# Fitting an antibody to the mixed surface of a DUF370 protein

This site on a bacterial DUF370 domain-containing protein posed a problem of mixed chemistry. Hydrophobic side chains on its strands and helices lay among acids, bases and exposed backbone groups, so an antibody Fv had to cover the greasy parts without leaving buried polar atoms unpaired.

Target sequence: MKGLRLLNAGFGNIIPSAEVIAIVNPDSSPIKRLIQKAKEEKDKDKGIVDFTQGRKARSVIITDYGRVYLSSLQPETIVNRVNSSKLDLSEELMEEEDKN

Starting Fv: VH: DVQLQESGPSLVKPSQTLSLTCSVTGDSVSRYSWSWIRKFPGNRLEYMGYVLSIEFDFYNPSLKSRISITRDTSKNQYYLDLNSVTTEDTATYYCANLPRGYWGQGTLVTVSA VL: DIVLTQSPATLSVTPGNSVSLSCRASQSIGNNLHWYQQKSHESPRLLIKYASELESGIPSRFRGRGRGTRFRLSINSVETEDFGMYFCQQWPNMMSTFGGGTKLEIK

Computed backbone of the complex, before any changes:
């Protein structure tokens, strides 16, 4: 139970976050080369998993165990996210404490 | 029960290559990502880079032309090579598995003429 | 890069009193902030993962909180063994980065 975190990678796809080492934009040359390397991976438990459903990839989720996930969500969205509702109260309380 | 242990020289001359070894026991070096981190005098920590299970490496941009991280599955080890060192590279160097929270004990490397 | 800014740089406290250490991120990182203690000549010791999850074997006087860009580590009733350096670290957002540290010292 402790340490188990889940990331929403879009379209109902859920990834355990405990072994994620980076969530990055796919636009740089090193990340494009990573994606190419991951597509060439022959181990069925490693390599690319595409969650974009054909849309533009906006995030690359790099894991400790050799999977590389593609998502159409922005990195900030994946990182931030449960959004909504009442969780914003926690940040307001932290800001009041910082003033003290 | 994973253990990481750094080994290598404690003194390196400027312009040489600093080469360190991390020996891994309790798990395979081929299964996960592995990283190098250093702590400068004054307690500043710097994440140097990592090698992925799929044999792909990432480096801190500040080091990218000088750094190489590689591994050897048969010895269950991974390595740091840092070229063209200066006295500003004096630091304690750690090997680590970041997502699982394991760190080696650290090895001080001094760069001095 | 995600910059983590720790404050104060040095915090002096009498044992038995409580303290709070601050870490701010240059952009939102959700709850992906982790706290380490490091004493002289030792490896960093993980205290808290994901802002608030106390690691096994860490005393309950340590407590983490925060989300987004503002995070705090609290130590209730500081003991003499607690003096040393404290670092925040972020992952898995981009390349991992560390804060500059807070030195906790005896007053």
């Amino acid at each position: 139970m402790k340490g188990l975190r889940l990331l929403n990678a879009g379209f109902g796809n859920i990834i355990p976050s405990a072994e994620v080492i980076a969530i990055v934009n796919p636009d740089s040359s090193p990340i494009k080369r990573l994606i190419q390397k991951a597509k060439e991976e022959k181990d069925k438990d490693k390599g690319i998993v595409d969650f974009t459903q054909g849309r533009k990839a906006r995030s690359v989720i790099i894991t400790d165990y050799g999977r590389v996930y593609l998502s159409s969500l922005q990195p900030e969205t994946i990182v931030n996210r449960v959004n909504s509702s009442k969780l914003d109260l926690s940040e307001e309380l932290m800001e009041e404490e910082d003033k003290n | 029960d994973v253990q990481l242990q750094e080994s290598g020289p404690s003194l390196v001359k400027p312009s040489q290559t600093l080469s360190l070894t991390c020996s891994v026991t309790g798990d395979s070096v081929s299964r996960y990502s592995w990283s190098w981190i250093r702590k400068f005098p004054g307690n500043r920590l710097e994440y140097m880079g990592y090698v992925l299970s799929i044999e792909f490496d990432f480096y801190n941009p500040s080091l990218k032309s000088r750094i190489s991280i590689t591994r050897d599955t048969s010895k269950n080890q991974y390595y740091l090579d840092l070229n063209s060192v200066t006295t500003e590279d004096t630091a304690t160097y750690y090997c680590a598995n970041l997502p699982r929270g394991y760190w080696g004990q650290g090895t001080l490397v001094t760069v001095s003429a | 890069d995600i910059v983590l800014t720790q404050s104060p740089a040095t915090l002096s406290v009498t044992p038995g009193n409580s303290v709070s250490l601050s870490c701010r991120a240059s952009q939102s990182i959700g709850n992906n902030l982790h706290w380490y203690q490091q004493k002289s000549h030792e490896s960093p010791r993980l205290l808290i993962k994901y802002a608030s999850e106390l690691e096994s074997g860490i005393p309950s006087r340590f407590r983490g909180r925060g989300r987004g860009t503002r995070f705090r580590l609290s130590i209730n009733s500081v003991e003499t063994e607690d003096f040393g350096m404290y670092f925040c670290q972020q992952w898995p957002n981009m390349m991992s980065t560390f804060g500059g540290g807070t030195k906790l010292e005896i007053k």

Every structure and binding effect described here came from computational prediction, with nothing measured. Residues are numbered sequentially along each chain, and each candidate was compared with the parent, the best design up to that point.

## VH S33A + S53Q + I54Y + VL M94Q

VH S33 hydrogen-bonded to target D64, VH S53 hydrogen-bonded to target K46, and VH I54 rested against target A38, E41, K46 and G66. VL M94 only grazed target A22 and V24.

Predicted affinity was higher, and this candidate became the parent. VH Y54 spread across target L34, K37, A38, E41, G66 and V68 and hydrogen-bonded to the target backbone at G47 and G66. VH A33 met target I21, VH Q53 bonded to the backbone of target D64, and VL Q94 brushed target I23. Tyrosine's broad ring and polar tip plausibly suited this mixed patch, but no mutation could be credited individually.

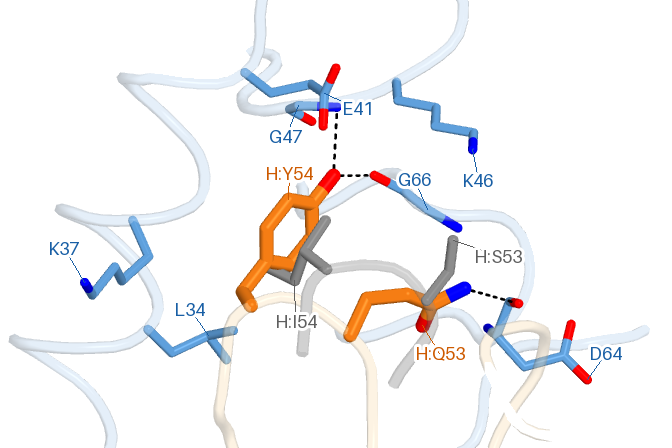
VH I54Y and S53Q near target L34, K37, E41, G47, D64 and G66, with old side chains gray, new ones orange and target residues blue. Each close-up shows one of several predicted models, with close polar atoms joined by dashes; some don't hold up in repeat predictions, and the text doesn't count them.

## VL G30N + W91R

The backbone of VL G30 hydrogen-bonded to target N80, while VL W91 lightly touched target V20 and I21.

The predicted effect was negative, so the parent stayed. VL N30 contacted target N80, but VL R91 found no lasting partner, and VL P92 lost its packing against target A22 and I23. Either mutation might have disturbed the fit.

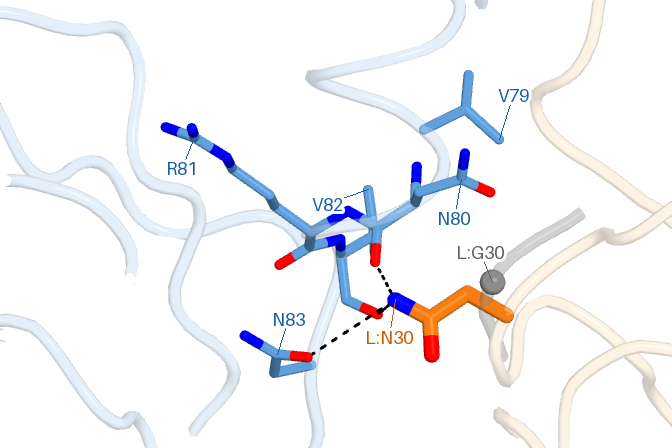
VL G30N beside target V79, N80, R81, V82 and N83.

## VL G30N

This candidate changed only the glycine whose backbone bonded to target N80.

Predicted binding was reduced here too, and the mutation was dropped. VL N30 hydrogen-bonded to the backbone of target V79 and N80, while the salt bridge between VL R70 and target D98 disappeared. Making room for a side chain may have cost more than its hydrogen bonds returned.

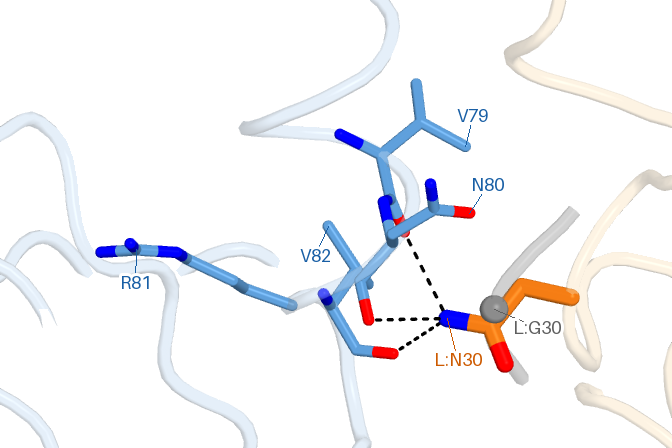
VL G30N with target V79, N80, R81 and V82.

## VH L52M + F56V

VH L52 lay against target I21, and VH F56 covered target P30, I31, L34 and I62.

The pair was expected to hurt badly and was discarded. VH M52 contacted target I62, while VH V56 reached only target L34. Valine was probably too small to replace the ring, although methionine may have shared the blame.

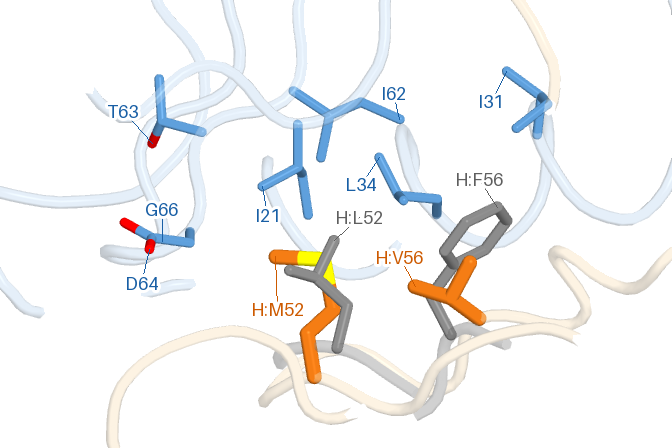
VH F56V and L52M among target I21, I31, L34, I62 and D64.

## VH E55D

VH E55 formed a salt bridge with target K37, and aspartate offered the same charge on a shorter arm.

Predicted binding was essentially unchanged, and the parent kept glutamate. VH D55 preserved the bridge, suggesting that the flexible lysine could accommodate either length.

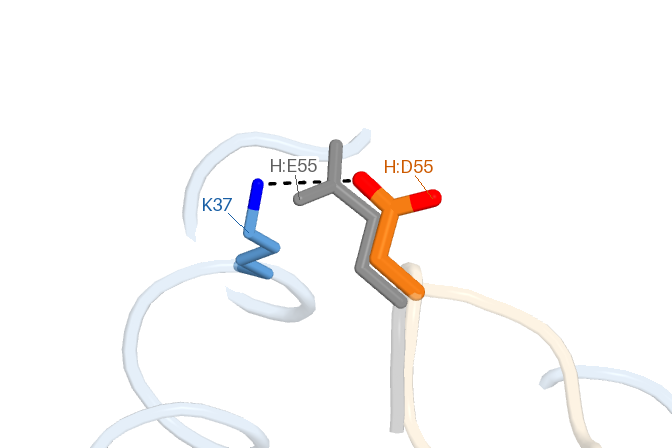
VH E55D next to target K37.

## VL G30Y

Tyrosine replaced VL G30, the backbone partner of target N80.

Predicted affinity was much lower, so glycine remained. VL Y30 leaned on target V79 and V82 but lacked the bond to target N80. Taken with the asparagine result, this suggested that the loop needed glycine's small size or backbone freedom.

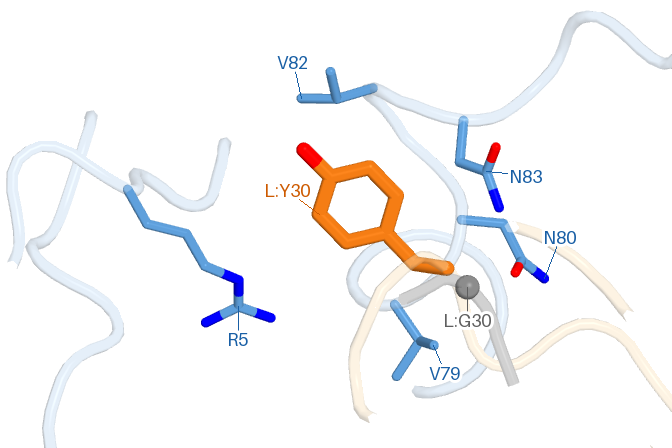
VL G30Y near target R5, V79, N80 and V82.

## VH P99Y

In CDR-H3, VH P99 sat against target E19 and I21.

The predicted effect was about neutral, and the mutation was not kept. VH Y99 still touched target I21 but no longer E19. The position apparently tolerated a large ring without offering it new partners.

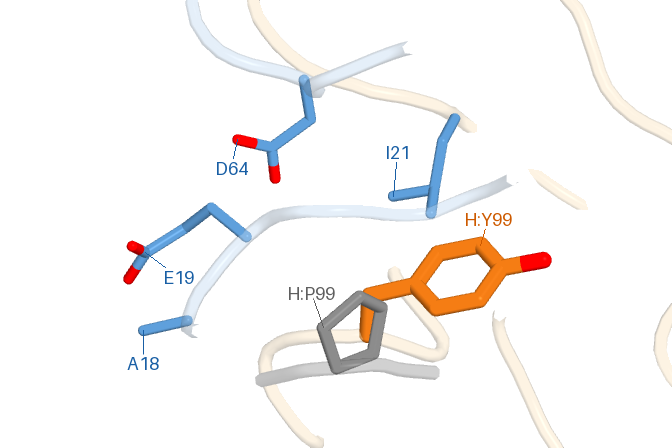
VH P99Y with target A18, E19, I21 and D64.

## VH L52N

VH L52, in contact with target I21, was exchanged for a polar residue of similar size.

Predicted binding was sharply reduced, and the parent stood. The Fv could not be placed reliably on the target, leaving no new contacts to interpret. An amide may have been costly in hydrophobic surroundings, or leucine's shape may have supported CDR-H2.

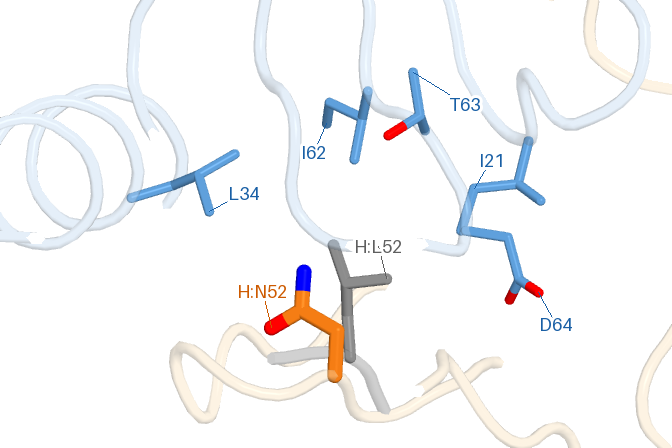
VH L52N and target I21, L34, I62, T63 and D64.

## VH Q53Y + F56M

VH Q53 hydrogen-bonded to the backbone of target D64, and the VH F56 ring lay over target P30, I31, L34 and I62.

This candidate had lower predicted affinity and was set aside. VH Y53 bonded to the backbone of target T63, and VH M56 ran along target P30, R33, L34 and K37. Meanwhile, VH Y54 lost its packing against target G66 and V68. Crowding between adjacent tyrosines or removal of the phenylalanine ring could have been responsible.

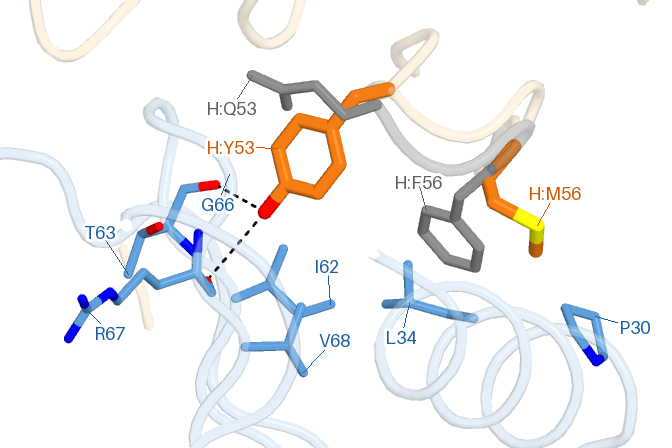
VH Q53Y and F56M near target P30, L34, I62, T63, G66 and V68.

## VL W91L

Leucine replaced VL W91, which made only glancing contact with target V20 and I21.

The mutation was expected neither to help nor to hurt, and tryptophan stayed. VL L91 settled against target I21 as VH L52 lost that contact, so gains and losses may have cancelled.

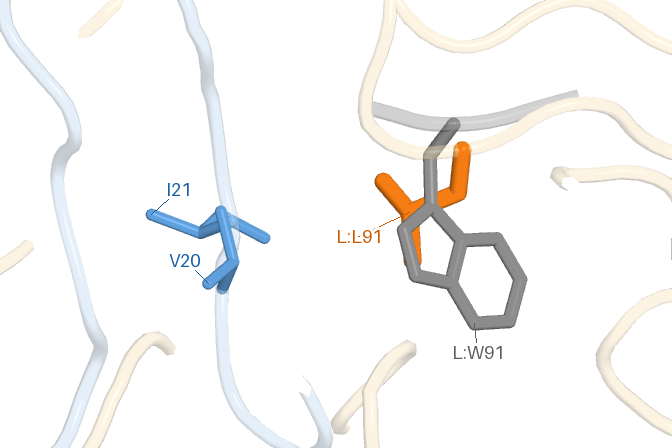
VL W91L beside target V20 and I21.

## VH E55K + VL I29V + Y50F + N93E

VH E55 paired with target K37, and VL I29 skimmed target V79 and N80. VL Y50 contacted target R5 and hydrogen-bonded to the backbone of target S17 and A18, while VL N93 touched target V79.

The predicted effect was strongly negative, and none of these mutations was retained. No dependable binding geometry emerged. Possible causes included a lysine facing target K37, the missing tyrosine hydroxyl and a new acid near target E76, but they could not be separated.

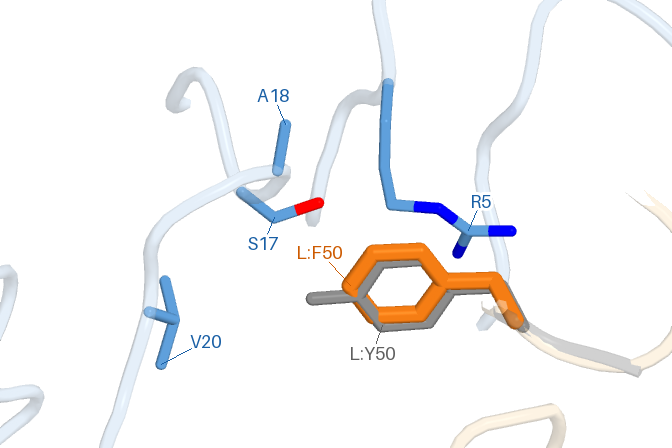
VL Y50F, laid onto the parent's pose, with target R5, S17, A18 and V20.

## VL N31F + E55W

VL N31 touched target V82, and VL E55 formed a salt bridge with target K2.

Predicted affinity stayed about level, leaving the parent in place. VL F31 lay against target R5, whereas VL W55 had no consistent partner. Target R5 gained a hydrogen bond from VL S52 but lost its salt bridge with VL E53, perhaps making an even trade overall.

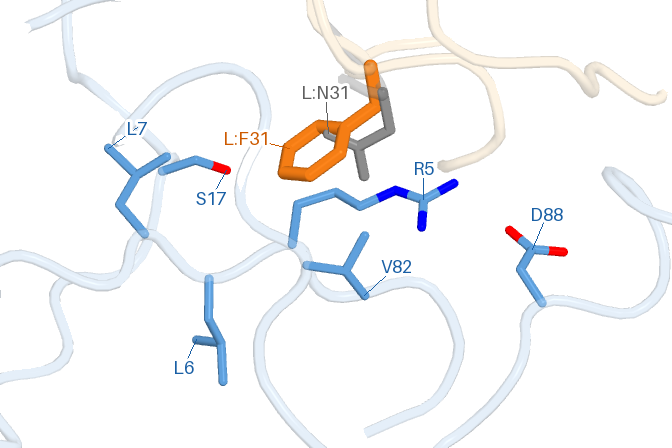
VL N31F among target R5, L6, L7, S17, V82 and D88.

## VH P99V + VL N93L

VH P99 contacted target E19 and I21, and VL N93 rested on target V79.

Predicted binding was improved, making this candidate the parent. VH V99 extended its contacts to target D64, and VL L93 covered target P75 as well as V79. Neighboring VL Q94 gained a backbone-to-backbone hydrogen bond with target I23. Better nonpolar coverage and backbone pairing were plausible reasons, though neither mutation was tested alone.

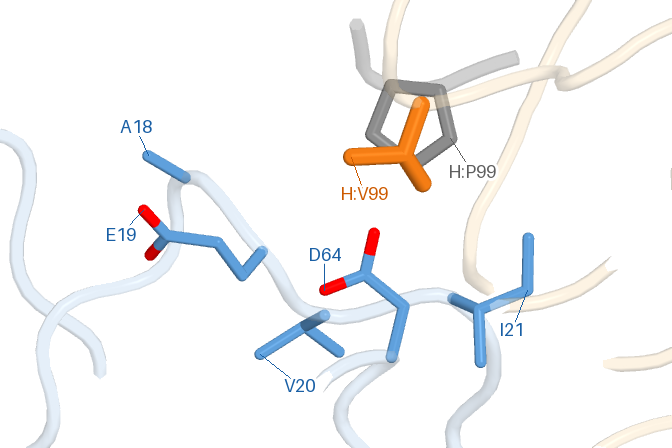
VH P99V near target A18, E19, V20, I21 and D64.

## VH F56Y

This mutation added a hydroxyl to the VH F56 ring, which covered target P30, I31, L34 and I62.

It was expected to help and was carried forward. VH Y56 stayed on target P30, I31 and L34, no longer reached I62, and showed no new hydrogen bond to the target. The contacts did not explain the gain.

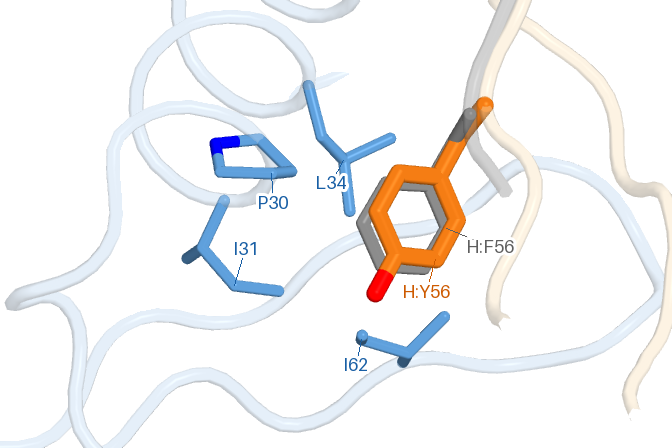
VH F56Y with target P30, I31, L34 and I62.

## VH A33L + VL L93D

In the parent, VH A33 touched target I21, and VL L93 lay along target P75, E76 and V79.

Predicted affinity was far lower, and the pair was rejected. The modelled complex was too uncertain to supply contacts. Leucine may have overfilled the space at VH 33, or aspartate may have given up hydrophobic contact while repelling target E76.

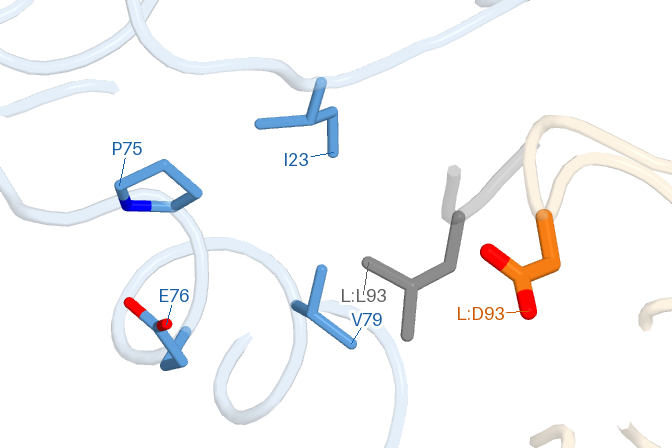
VL L93D beside target I23, P75, E76 and V79.

## The resulting design and what the predictions favored

The best design carried VH S33A + S53Q + I54Y + F56Y + P99V and VL N93L + M94Q. Its predicted affinity was far higher than that of the starting Fv, and its interface was modelled with confidence.

Final Fv: VH: DVQLQESGPSLVKPSQTLSLTCSVTGDSVSRYAWSWIRKFPGNRLEYMGYVLQYEYDFYNPSLKSRISITRDTSKNQYYLDLNSVTTEDTATYYCANLVRGYWGQGTLVTVSA VL: DIVLTQSPATLSVTPGNSVSLSCRASQSIGNNLHWYQQKSHESPRLLIKYASELESGIPSRFRGRGRGTRFRLSINSVETEDFGMYFCQQWPLQMSTFGGGTKLEIK

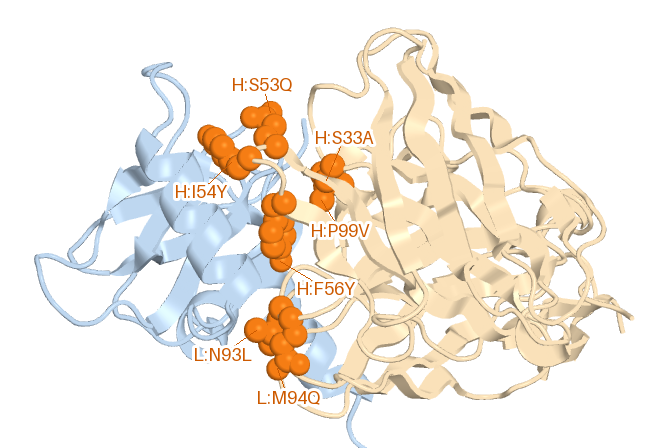
The whole final complex, with the target pale blue, the Fv pale orange and side chains that differ from the start as orange spheres.

The predictions favored aromatic residues in CDR-H2. Tyrosine at VH 56 covered target P30, I31 and L34 and was the only gain traced to a single mutation. Tyrosine at VH 54 combined broad packing with hydrogen bonds to the target backbone. Elsewhere, the favored combinations used aliphatic residues: alanine at VH 33 and valine at VH 99 against target I21, and leucine at VL 93 against target P75 and V79.

Polar contacts framed this packing. VL P92 and Q94 paired with the backbone of target I23, and VL G30 bonded to target N80. Acids at VH 55, VL 53 and VL 55 met target K37, R5 and K2, respectively, while arginines at VH 100, VL 65 and VL 72 met target D64, E97 and D98.

The predictions argued for keeping glycine at VL 30 and leucine at VH 52, even though that leucine made no steady target contact in the final model. Less certainly, because these mutations came in combinations, they favored avoiding a nonaromatic residue at VH 56, bulk at VH 33, a positive charge at VH 55 and an acid at VL 93.